The site on this transcriptional repressor from Oscillospiraceae posed a problem of mixed chemistry: basic and acidic side chains lay close together around an exposed tyrosine, so a charge suited to one neighbor could repel the next. The binder was a three-helix minibinder of 93 residues. All structures and effects on binding described here were computed by a predictive model, and none was measured in a laboratory.

Target sequence: MKENYQTRQGALILKTLQTLAGPVTAEALCAILQEQKVSKATVYRHLERLTAAGQVRRFTPAEGAAACYQYTGDHHDCHLHPHMVCERCGRLFHLDCSQLQSLSEHIREHHGFIVDYKNTILYGVCAACAQKEAHP

Starting binder sequence: DDDDEELDRLYDRQDAILERAERIALRFFRRIGISRALYSELYYELARIIIRRLEREDILGDEERALRLLRRLLRENRARFRRRSRRAARRAR

The first design changed binder Glu22 to Asp, Ala47 to Leu and Arg84 to Tyr. Glu22 had formed a salt bridge with target Lys40, while the other two had grazed target Tyr44 and Gly64, respectively. The design ranked far lower than the start and was dropped. The model could not place it reliably, leaving the responsible replacement unknown.

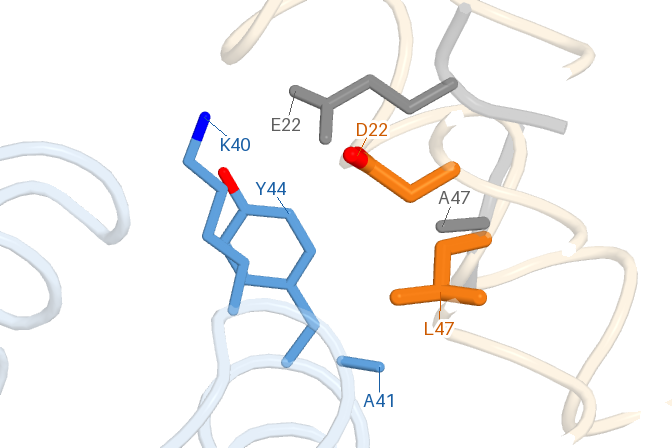
Glu22 to Asp and Ala47 to Leu, with old side chains gray, new ones orange, and target Lys40, Ala41 and Tyr44 blue. These views use one predicted model apiece and draw its polar contacts as dashes; the description keeps to bonds found in a majority of the models.

Binder Arg48 to Asp altered a helix 2 residue that had paired with target Glu48 and rested against target Arg58. The calculation strongly disfavored it and found no dependable binding arrangement. A short acid probably lost the packing and turned attraction to Glu48 into repulsion.

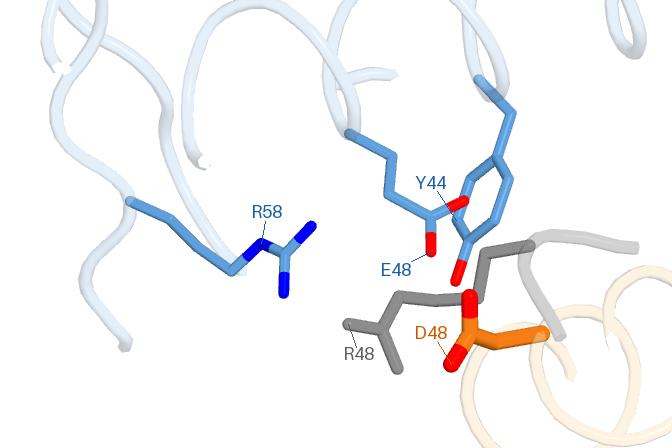
Arg48 to Asp beside target Tyr44, Glu48 and Arg58.

Next came binder Asp4 to Phe, Leu18 to Met and Arg91 to Lys. The old residues had contacted, in order, target Asn4, Ala41, and the backbone of Glu63 and Gly64. The predicted effect was neutral, so the start was retained. Phe4 and Met18 kept the same partners, while Lys91 lost the arginine's hydrogen bonds, suggesting that these contributed little.

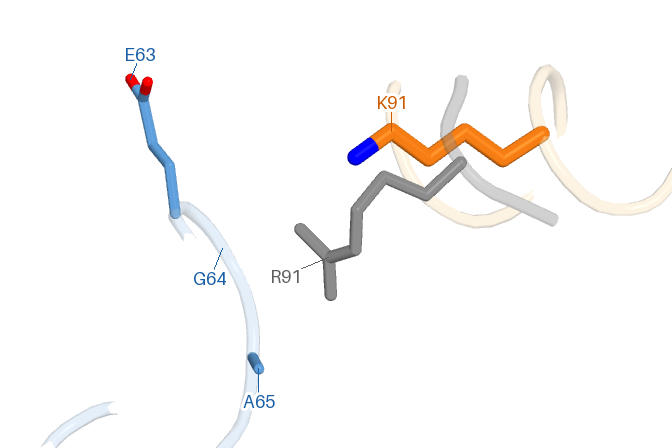
Arg91 to Lys near target Glu63, Gly64 and Ala65.

Another design combined binder Tyr11 to His, Arg48 to Trp and Arg91 to Val. Tyr11 had lain against target Gln6, Arg45 and Arg49, hydrogen bonding to the last, and the arginines had held the contacts just described. It was predicted to bind far worse and had no reliable placement. Losing the Arg48 salt bridge was a plausible cause, though not an isolated one.

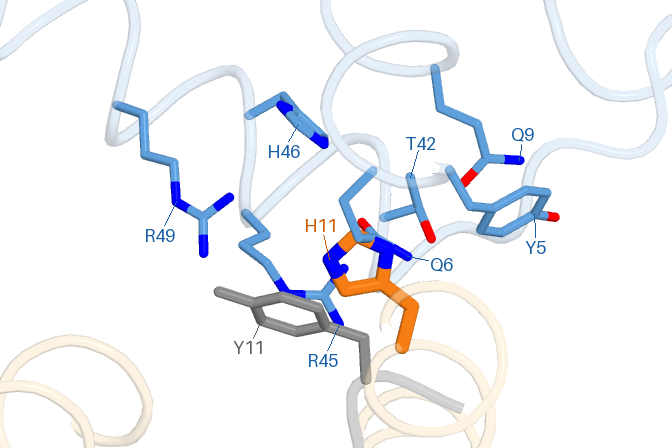
Tyr11 to His, overlaid on the earlier pose, among target Gln6, Arg45 and Arg49.

Binder Asp8 to Glu, Leu26 to Arg and Ile51 to Arg were made together. Asp8 had hydrogen bonded to the backbone of target Tyr5, Leu26 had lacked a stable partner, and Ile51 had leaned on target Tyr44 and Arg45. This set ranked higher and became the best design so far. Glu8 stayed against Tyr5, Arg26 sat near the like charge of target Lys40, and Arg51 bridged to target Glu48. That added charge pair may have helped, as may a new hydrogen bond from binder Glu19 to the backbone of target Ala41.

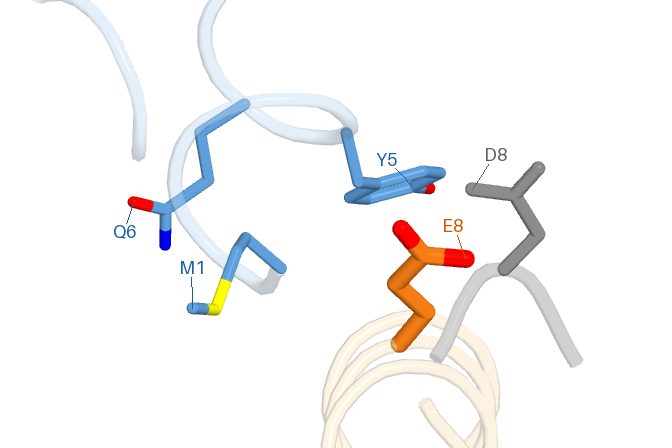
Asp8 to Glu near target Met1, Tyr5 and Gln6.

On that background, binder Asp12 to Glu lengthened a helix 1 residue with no persistent target contact. The replacement was expected to enhance affinity and was kept. Glu12 only brushed target Gln9 and Arg45, so direct contacts explained little, although the longer acid may have brought its charge nearer Arg45.

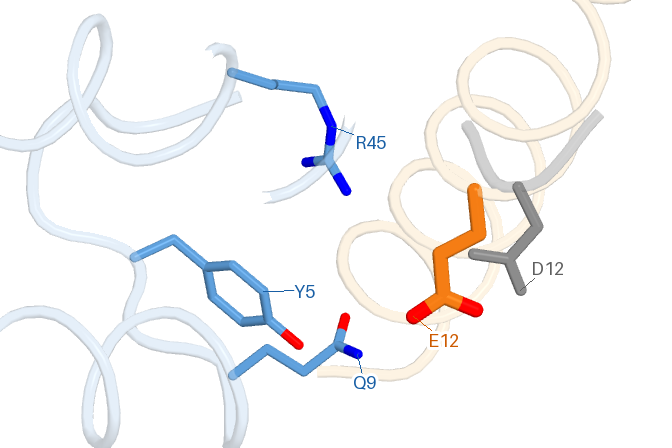
Asp12 to Glu with target Tyr5, Gln9 and Arg45.

The next design carried binder Asp1 to Gly, Glu22 to Leu and Tyr43 to Glu. Of these, only Glu22 had still engaged the target, through Lys40. The calculation favored the combination, and all three were carried forward. Leu22 settled against target Tyr44, while Glu43 took over the Lys40 salt bridge and hydrogen bonded to the same tyrosine. The pair apparently gave that ring both nonpolar and polar partners without abandoning the lysine. Gly1 made no lasting contact.

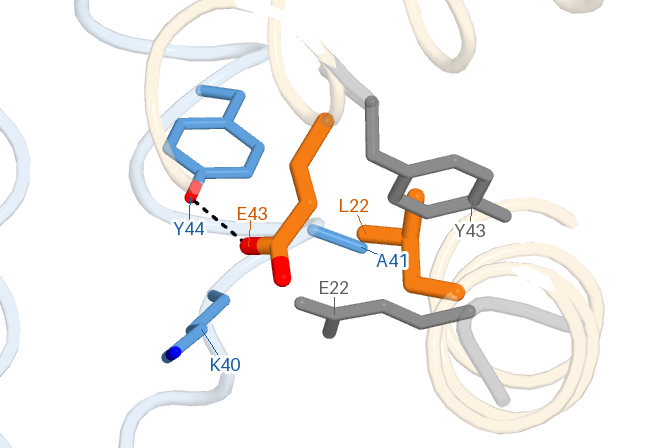
Glu22 to Leu and Tyr43 to Glu around target Lys40, Ala41 and Tyr44.

Binder Ala16 to Glu, Glu41 to Asp and Phe81 to Trp followed. Only Glu41 had made consistent contacts, with target Arg58, Ala66 and the backbone of Ala67. The predicted effect was positive, making this the best design so far. Asp41 gave up the Arg58 salt bridge but kept both loop contacts, and binder Ser40 gained a hydrogen bond to the backbone of target Glu27. The shorter acid perhaps let helix 2 sit closer, though Glu16 and Trp81 could have acted indirectly.

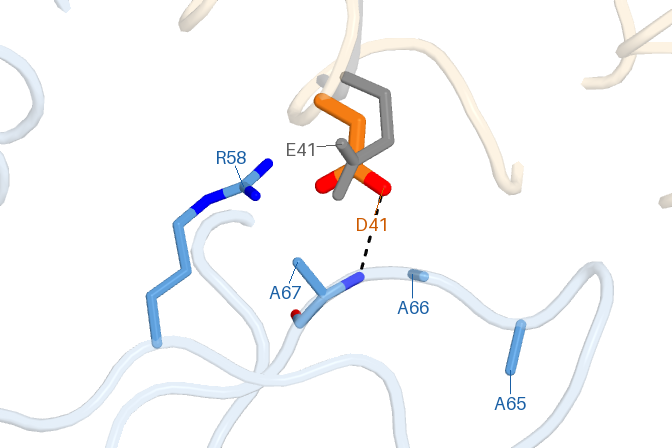
Glu41 to Asp beside target Arg58, Ala66 and Ala67.

Binder Glu12 to Gln removed a charge that had lightly touched target Gln9 and Arg45. The ranking was essentially unchanged, and Glu12 stayed. Gln12 hydrogen bonded to Gln9, but binder Ser40 lost its backbone bond, possibly offsetting the gain.

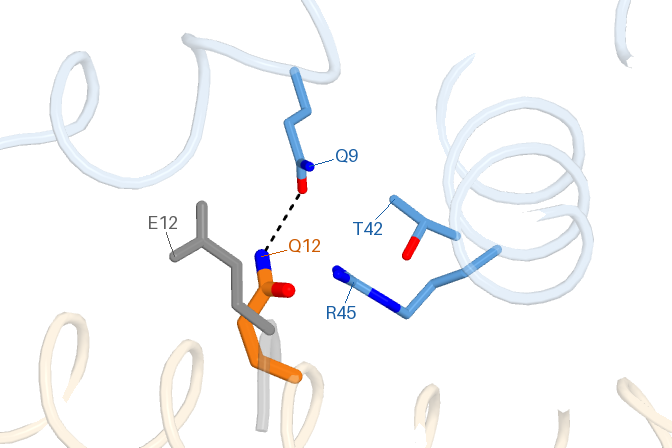
Glu12 to Gln with target Gln9, Thr42 and Arg45.

A further design introduced binder Asp15 to Tyr, Glu19 to Met and Tyr44 to Phe. Asp15 had bonded to target Thr42 and Arg45, Glu19 to the backbone of target Lys40 and Ala41, and binder Tyr44 had pressed against target Tyr44 and Glu48. The set was expected to reduce affinity greatly. Tyr15 now hydrogen bonded to target Glu48, Met19 made only packing contacts, and Phe44 also reached target Leu47 and Tyr69. The extra packing seemingly could not replace the acids' polar bonds at the start of the target helix.

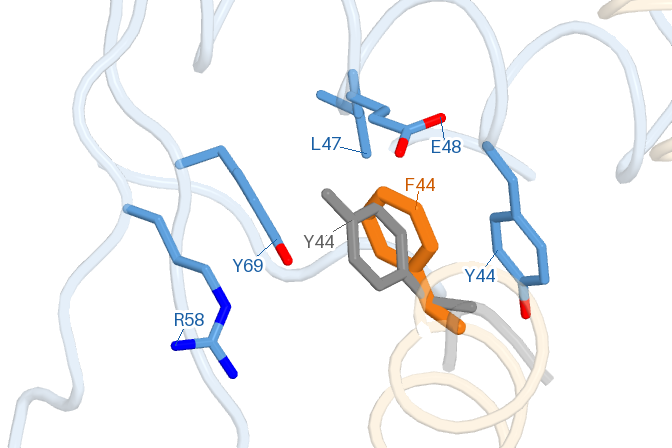
Binder Tyr44 to Phe among target Tyr44, Leu47, Glu48 and Tyr69.

Binder Tyr44 to His, Arg48 to Gln and Arg51 to His changed three residues that had all contacted target Glu48. This design ranked far below the best design so far. His44 hydrogen bonded to Glu48 and Gln48 still touched it, but His51 lay only against target Arg45. Removing positive charge around Glu48 was a likely cost.

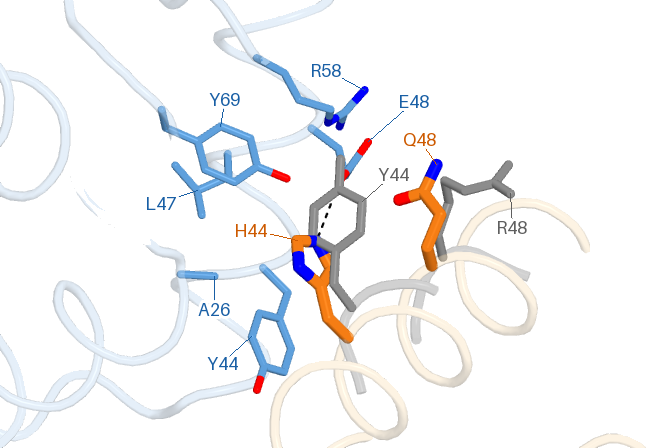
Binder Tyr44 to His and Arg48 to Gln near target Tyr44, Glu48 and Arg58.

Binder Leu18 to Tyr enlarged a side chain that had only skimmed target Ala41. The predicted effect was negative. Tyr18 made no firmer contact, while binder Glu43 lost its salt bridge and Ser40 its backbone bond, suggesting that the bulky ring shifted the fit.

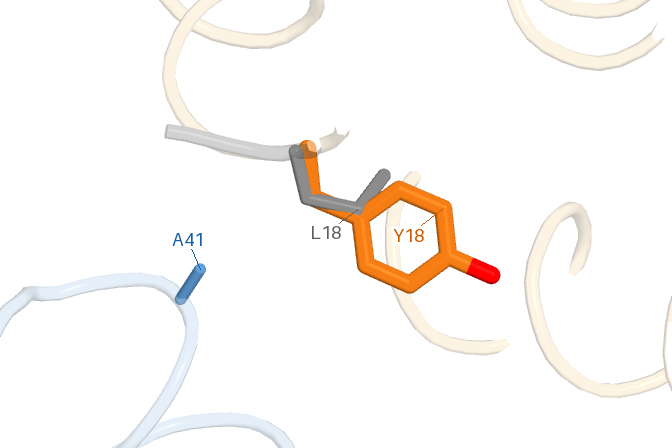
Leu18 to Tyr beside target Ala41.

Binder Glu8 to Asp, Asp41 to Thr and Arg51 to Ile were then combined. Glu8 had by now paired with target Arg45, Asp41 had held the target loop at Ala66 and Ala67, and Arg51 had bridged to target Glu48. The design was heavily disfavored by the calculation. Asp8 bonded to target Tyr5, Thr41 scarcely reached the loop, and Ile51 returned to target Tyr44 and Arg45. The lost salt bridges and loop hydrogen bond could each have contributed.

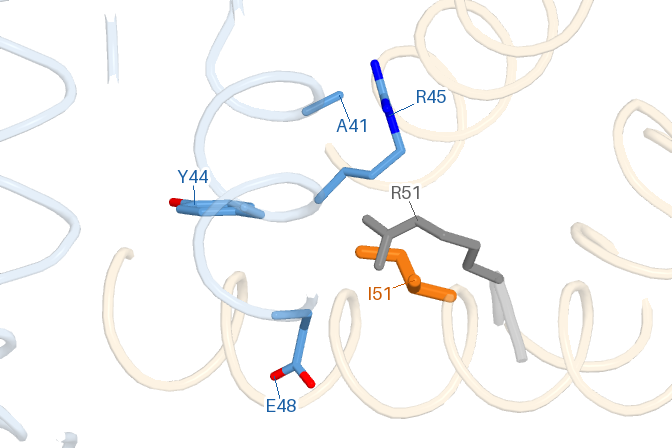
Arg51 to Ile with target Tyr44, Arg45 and Glu48.

Binder Glu43 to Arg, Tyr44 to Trp and Glu55 to Ala replaced the acids paired with target Lys40 and Lys2, along with the ring lying against target Tyr44. Much worse binding was predicted, and no trustworthy complex emerged. Charge reversal beside Lys40, crowding by tryptophan and loss of the Lys2 pairing were all possible causes.

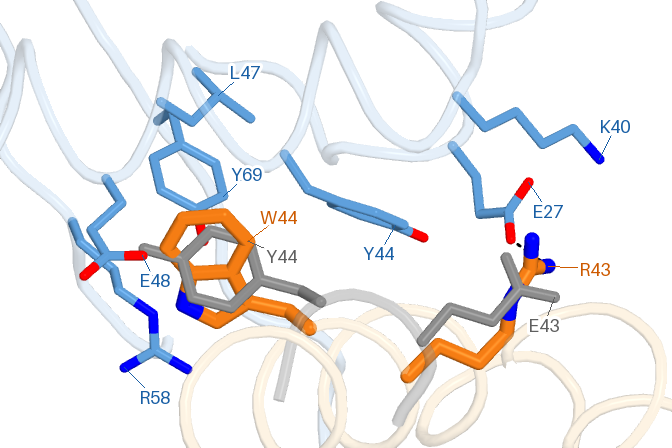
Binder Tyr44 to Trp and Glu43 to Arg near target Lys40, Tyr44 and Glu48.

Binder Asp41 to Gly, Glu43 to Leu and Arg51 to Lys altered the partners of target Ala67, Lys40 and Glu48, respectively. The predicted effect was strongly negative, and the binder's position was uncertain. Because lysine preserved the charge at position 51, losing the two acids or loosening the helix with glycine seemed likelier explanations.

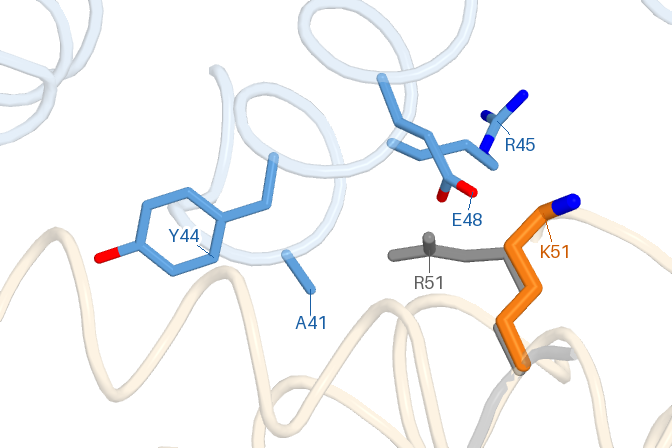
Arg51 to Lys, overlaid on the earlier pose, with target Tyr44, Arg45 and Glu48.

The same binder residues, with the same partners, were also changed as Asp41 to Glu, Glu43 to Tyr and Arg51 to Ile. This return to their starting identities ranked far lower. Glu41 only grazed target Arg58 and Ala67, while Tyr43 and Ile51 rested on target Tyr44 and Arg45, respectively. Packing apparently did not compensate for the missing salt bridges and loop bond.

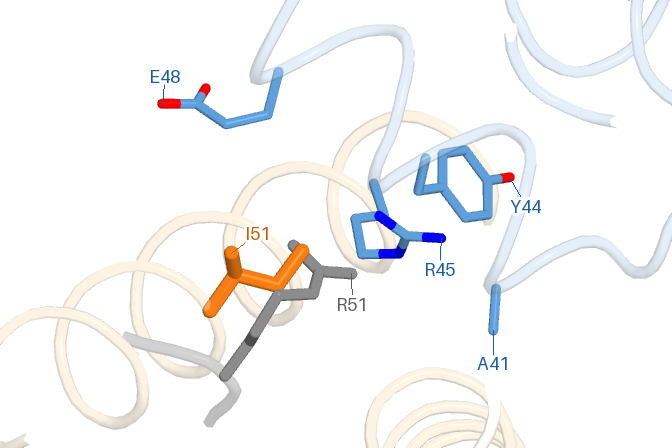
Arg51 to Ile among target Ala41, Tyr44, Arg45 and Glu48.

The best design overall was the eighth, which ranked far higher than the start and had a confidently predicted interface. Its replacements gave the binder Gly1, Glu8, Glu12, Glu16, Leu22, Arg26, Asp41, Glu43, Arg51 and Trp81.

Final binder sequence: GDDDEELERLYERQDEILERALRIARRFFRRIGISRALYSDLEYELARIIRRRLEREDILGDEERALRLLRRLLRENRARWRRRSRRAARRAR

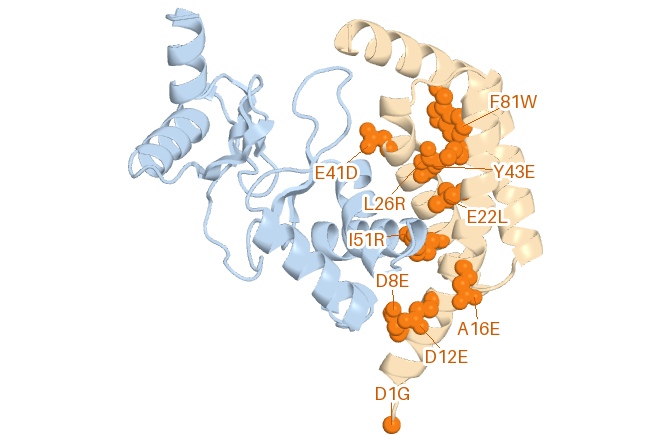
The final complex, with the target pale blue, the binder pale orange and side chains that differ from the start as orange spheres.

The predictions favored a binder that matched the target's charges locally, although most positions were changed only in groups. On helix 1, this meant acids at 8 and 15 for target Arg45, Glu19 for the backbone of target Lys40 and Ala41, Tyr11 against Arg45, and Glu or Gln over the shorter Asp at 12. Target Tyr44 was best surrounded by the binder's nonpolar Leu22, aromatic Tyr44 and acidic Glu43, which also paired with target Lys40. Elsewhere on helix 2, the favored pattern placed arginines at 48, 51 and 52 around target Glu48, the short polar Ser40 and Asp41 against target backbone, and Glu55 by target Lys2. The calculations argued against an acid at 48, a bulky ring at 18, and combinations that gave up these salt bridges and backbone hydrogen bonds for packing alone.